The target is an MmcQ-like protein from Aeromicrobium.

Target sequence: MTDVHAVCLALPGASLTFPFGEETAVFKVGGKVFAITAAESPTHVTLKAEPEEVTGLVDTYESVARGYHMNKKHWITVQVDGALPAGLVEELVEDSYDLVVDNLPARDRP

Starting minibinder sequence: MSPKEILKIAIKLSDLFVKGGFEDELDYAINYVAAKYDPELGKKQEKMDETEDIKKQIKYIPNLSPEGREELLKFLIELASKESKEFLKKQ

All structures and binding effects described here are computed predictions, not experimental measurements.

Trial 1 makes the edit Lys90Glu in the binder's helix 6, where the lysine only grazes target Gly31. Predicted binding is essentially unchanged, so the start remains the incumbent, the best design so far. Glu90 makes no lasting contact, which may be why reversing the charge matters little.

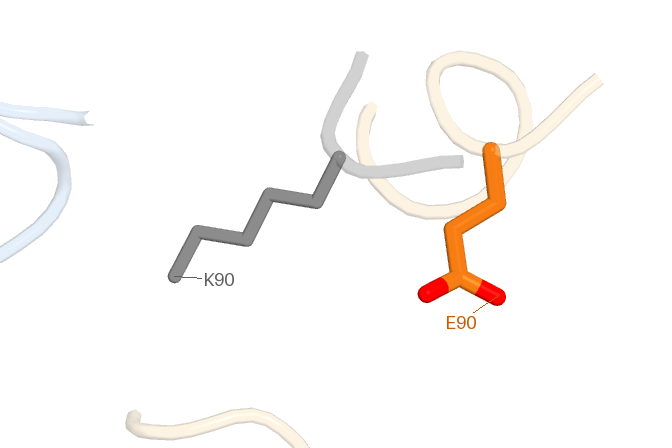
Lys90Glu, with the old binder laid onto the new pose, shows the old side chain gray and the new orange, with no target residue (blue elsewhere) near enough to draw. Dashes in these pictures mark polar contacts in a single prediction; the discussion ignores those that don't recur across predictions.

Trial 2 combines Glu23Asn and Glu25Phe in helix 2. Glu23 forms a salt bridge with target Lys32, while Glu25 pairs with target Lys28 and lies against Phe20 and Val33. The variant is inferior by the score. It cannot be placed reliably on the target, possibly because two acids facing lysines are gone.

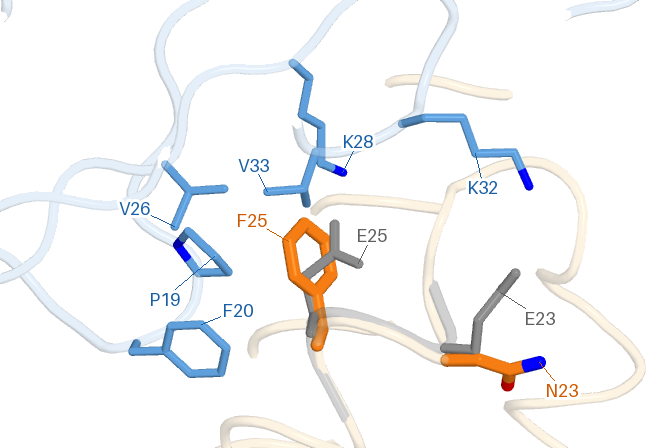
Glu23Asn and Glu25Phe, with target Phe20, Lys28, Lys32 and Val33.

In trial 3, Phe75Ile replaces a helix 5 ring that only brushes target Pro19 and Phe20. The edit is predicted to boost binding and is carried forward. Ile75 settles against target Phe20, suggesting that a compact, branched side chain fits better here. Elsewhere, binder Glu46 gains contacts with target Tyr68 and His69, while binder Tyr32 leaves that histidine.

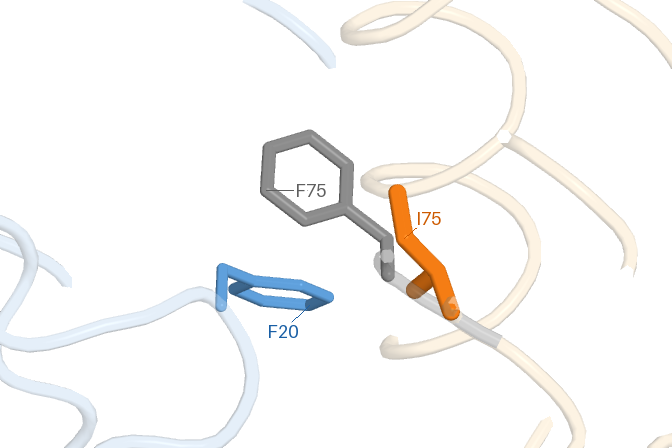
Phe75Ile beside target Phe20.

Trial 4 makes Asp24Met and Tyr28Asn in helix 2. Asp24 touches target Val33 and Met70, and Tyr28 nestles among target Phe20, Ile36, His69 and Met70. This variant is expected to be a much weaker binder. No reliable pose emerges. Removing a ring from a largely hydrophobic patch is a plausible cause, though the edits are not separated.

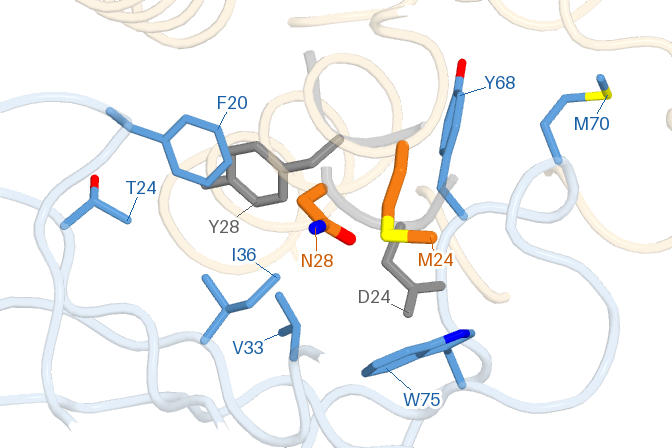
Asp24Met and Tyr28Asn, with target Phe20, Val33, Ile36 and Met70.

Trial 5 pairs Glu25Lys with Glu83Gln in helix 6, replacing two acids that form salt bridges with target Lys28. The pair is predicted to diminish binding sharply. The new pose is uncertain, but swapping attraction to that lysine for repulsion could explain the result.

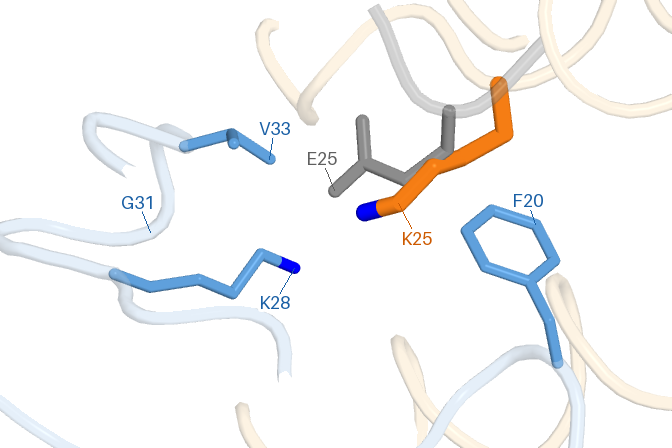
Glu25Lys laid onto the earlier design's pose, with target Phe20, Lys28 and Val33.

Trial 6 tries Glu25Gln with Glu46Asn. While Glu25 faces target Lys28, Glu46 in helix 3 touches target Tyr68, hydrogen-bonds to His69 and pairs with Lys72. The result is inferior by the score. Both amides make hydrogen bonds, but the salt bridges vanish, as does that of binder Glu23. Charge probably matters at one or both sites.

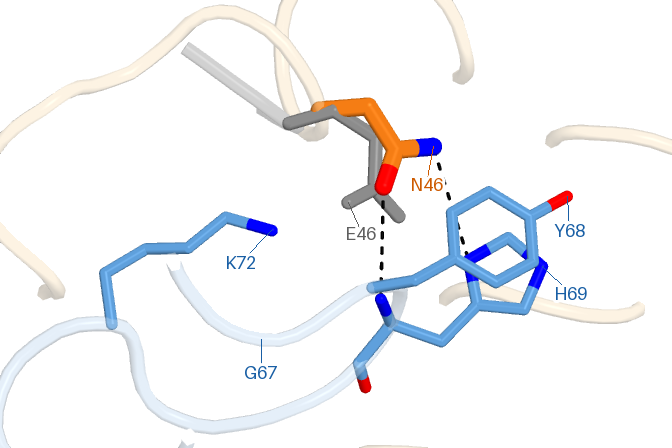
Glu46Asn beside target Tyr68, His69 and Lys72.

Trial 7 joins Asp24Leu, beside target Val33 and Met70, with Glu52Gly in a binder loop. Glu52 rests on target Lys73 and bonds through its backbone to target Asn71. A weaker binder is expected. Leu24 adds contact with target Trp75, but Gly52 scarcely reaches the target and binder Glu23 loses its salt bridge. These losses may outweigh the added packing.

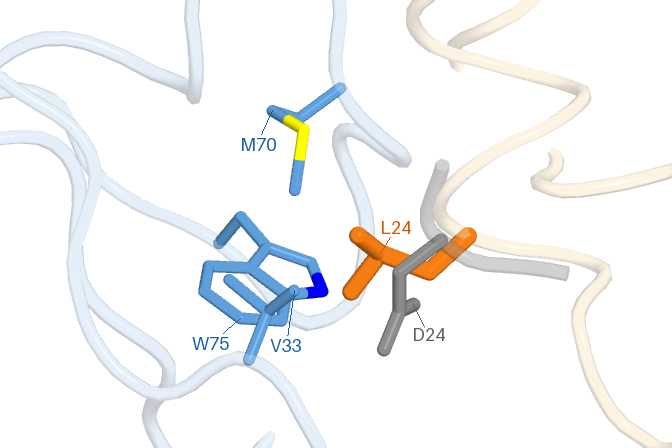
Asp24Leu among target Val33, Met70 and Trp75.

Trial 8 makes Asp27Ser and Asn31Thr in helix 2, where the old residues hydrogen-bond to the target backbone at Asn71 and His69, respectively. The edits are predicted to diminish binding. Ser27 only skims this target loop, and Thr31 touches its His69 without a hydrogen bond. Losing both anchors is a likely cost, although binder Asp24 gains a bond to target Trp75.

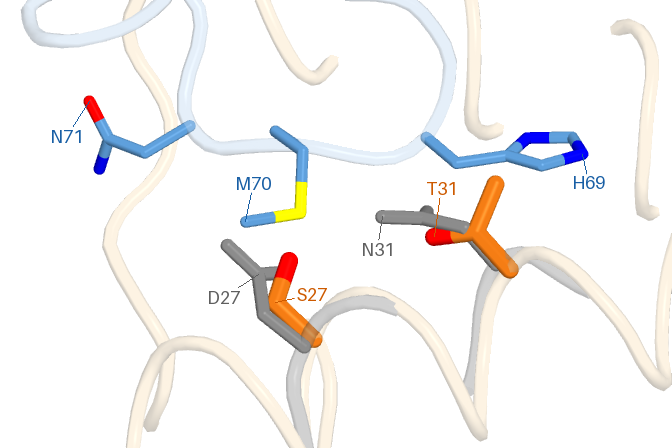
Asp27Ser and Asn31Thr, with target His69, Met70 and Asn71.

Trial 9 repeats Asp27Ser, beside target Asn71, with Ser81Pro at a helix 6 position lacking stable contact. The variant is far superior by the score and becomes the incumbent. Ser27 bonds to the backbone of target His69, while Pro81 just brushes target Lys28. Binder Asp24 engages target Lys48 and Trp75, and binder Phe22 meets target Lys32, though binder Glu23 and Glu25 lose their salt bridges. The benefit may come from this wider resettling.

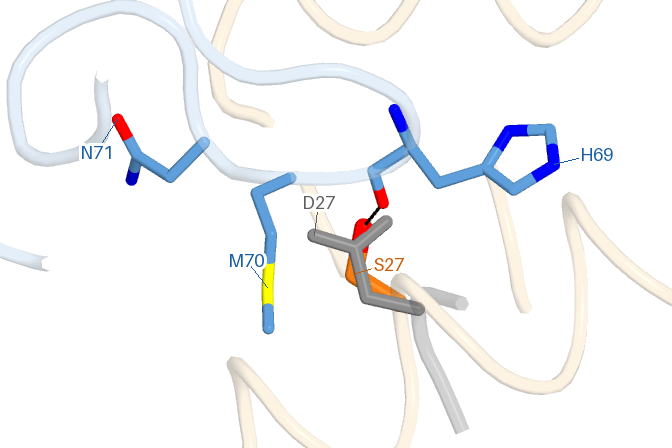
Asp27Ser beside target His69, Met70 and Asn71.

Trial 10 combines Asn31Asp and Glu52Ser, at positions touching target His69 and Lys73, respectively. The design is expected to be a much weaker binder. Ser52 has no lasting contact, and neither Asp31 nor binder Ser27 keeps a bond to the His69 backbone. Unlike asparagine, charged aspartate has no side-chain hydrogen-bond donor, which may contribute.

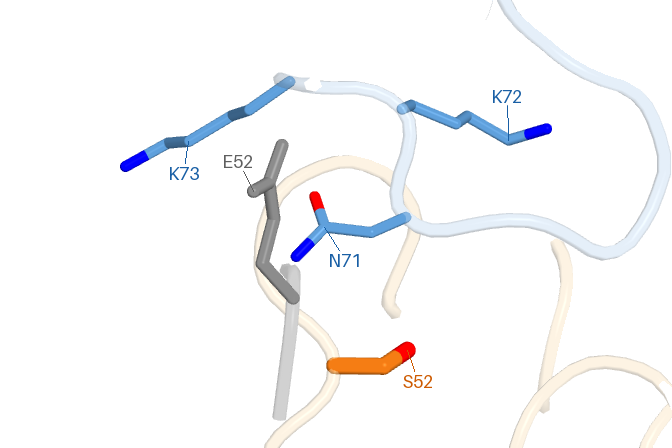
Glu52Ser near target Asn71, Lys72 and Lys73.

Trial 11 makes Asp49His, at a helix 3 position with no stable contact, and Glu52Tyr, beside target Lys73. By the score, it is inferior. His49 reaches target Lys72 and Tyr52 moves to target Asn71, but binder Tyr28 loses its backbone bond to target His69. The rings may disturb the fit along this loop.

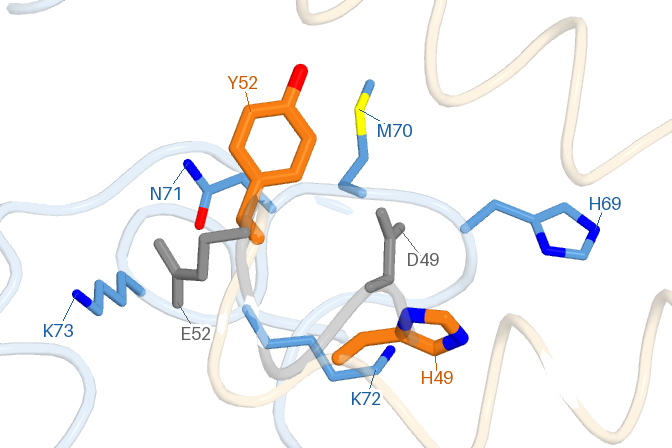
Asp49His and Glu52Tyr, with target His69 through Lys73.

Trial 12 pairs Glu52Ser with Glu78Ser in helix 5, shortening side chains that rest on target Lys73 and Pro19, respectively. This is predicted to diminish binding. Both contacts fade, probably because serine lacks the reach. The drop is smaller than in trial 10, suggesting that, alongside Glu52Ser, Asn31Asp costs more than Glu78Ser.

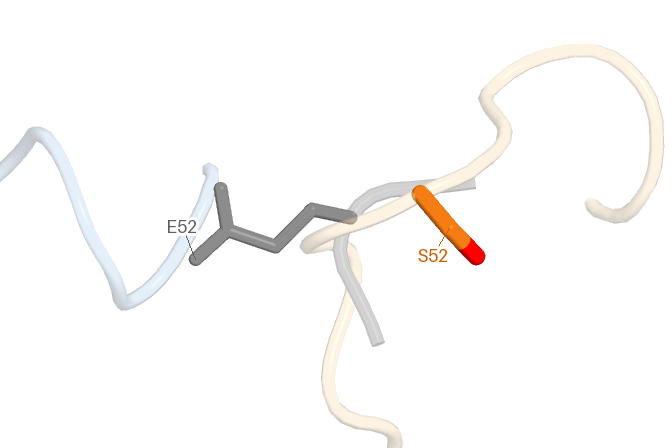
Glu52Ser, with the old binder laid onto the new pose and no target residue near enough to draw.

Trial 13 introduces Asp24Leu and Glu46Leu. Asp24 now bonds to target Lys48 and Trp75, and Glu46 to target His69 and Lys72. The variant is far inferior by the score. Leu24 lies against target Asn71 and Trp75, while Leu46 hardly makes contact. Leucine's side chain offers neither charge nor hydrogen bonds, which likely explains the loss.

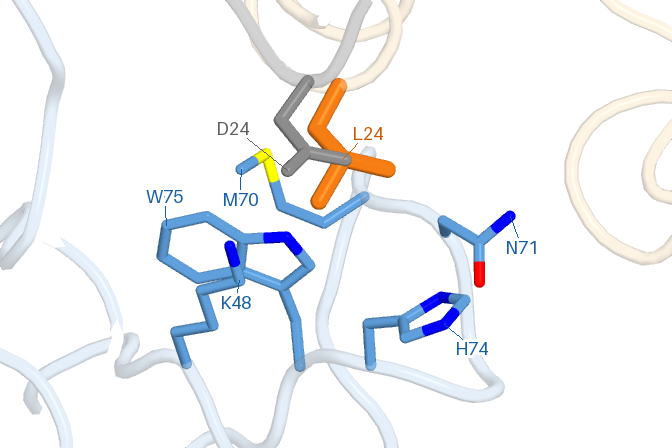
Asp24Leu among target Lys48, Met70, Asn71 and Trp75.

Trial 14 combines Asn31Thr and Asp49Asn. Asn31 bonds to the backbone of target His69, whereas Asp49 has no lasting partner. A stronger binder is expected, and both edits join the incumbent. Thr31 again touches His69 without that bond, but Asn49 bonds to the target backbone at His69 and Lys72 and lies against Met70. Its amide may replace the anchor that position 31 gives up.

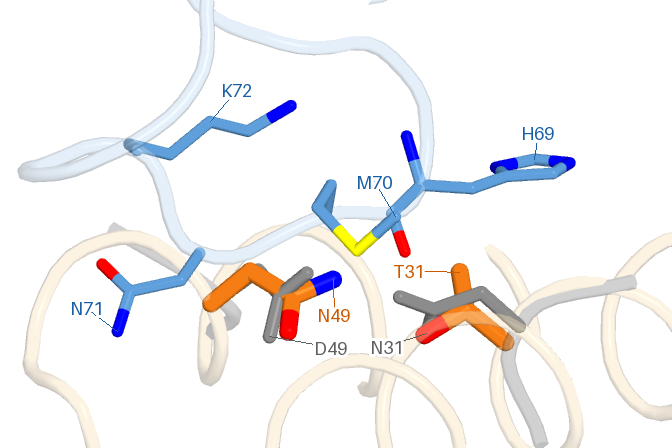
Asn31Thr and Asp49Asn, with target His69 through Lys72.

Trial 15 makes Phe22Ser in helix 2 and Leu79Val in helix 5. Phe22 leans on target Lys32, while Leu79 touches target Pro19 and bonds through its backbone to target Lys28. The edits are predicted to diminish binding greatly. Ser22 barely reaches its lysine, and Val79 keeps the proline contact but loses the bond. The smaller side chains probably loosen the fit.

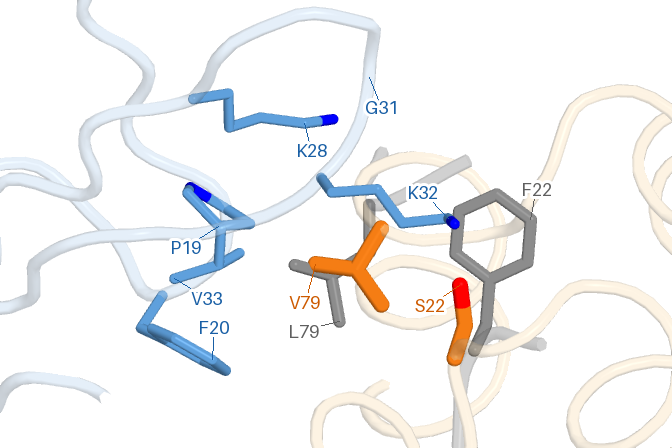
Phe22Ser and Leu79Val, with target Pro19, Lys28 and Lys32.

Trial 16 pairs Glu25Trp with Tyr32Phe in helix 2. The old residues hydrogen-bond to the target backbone at Val33 and Phe20, respectively. This variant is expected to be a far weaker binder. Trp25 spreads over target Phe20, Val33, Ile36 and Met70, but both hydrogen bonds disappear, along with binder Asp24's salt bridge. Added hydrophobic contact apparently cannot repay these polar losses.

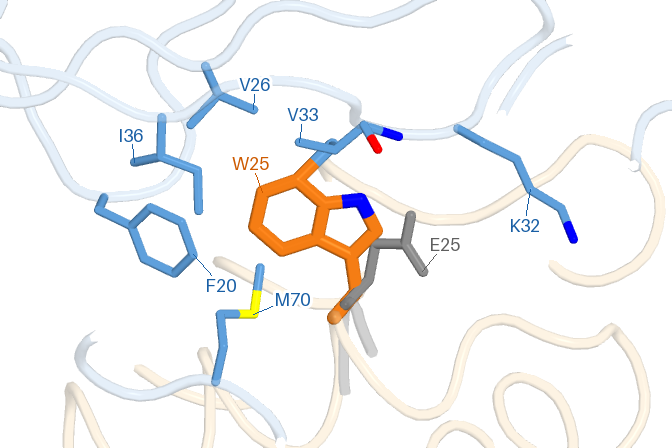
Glu25Trp among target Phe20, Val33, Ile36 and Met70.

The best design is that of trial 14, carrying Asp27Ser, Asn31Thr, Asp49Asn, Phe75Ile and Ser81Pro. It is far superior to the start by the score, and its interface is predicted with confidence.

Final sequence: MSPKEILKIAIKLSDLFVKGGFEDELSYAITYVAAKYDPELGKKQEKMNETEDIKKQIKYIPNLSPEGREELLKILIELAPKESKEFLKKQ

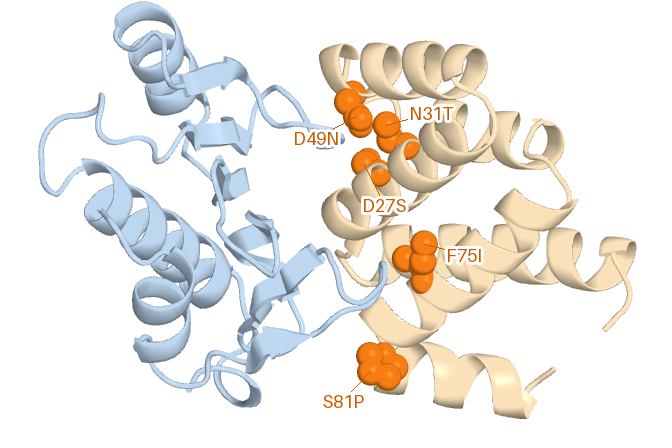
The final complex, with the target pale blue, the binder pale orange and side chains that differ from the start as orange spheres.

The predictions favor a binder with a hydrophobic center. Its Tyr28 sits among target Phe20, Ile36, His69 and Met70, supported by Ile75 on target Phe20, Leu79 on target Pro19 and Phe22 on target Lys32. Of the retained edits, only Phe75Ile is tested alone, so the other preferences are inferred from paired edits and contacts.

Around that center, the predictions favor acids at binder positions 24 and 46, facing target Lys48 and Lys72. They also favor hydrogen bonds to the target backbone from Glu25, Tyr32 and Asn49, and the reach of glutamate at positions 52 and 78. Ser27 is favored together with Pro81, and Thr31 together with Asn49. They disfavor shrinking the main packing residues, putting positive charge near target Lys28, and trading polar anchors for hydrophobic bulk.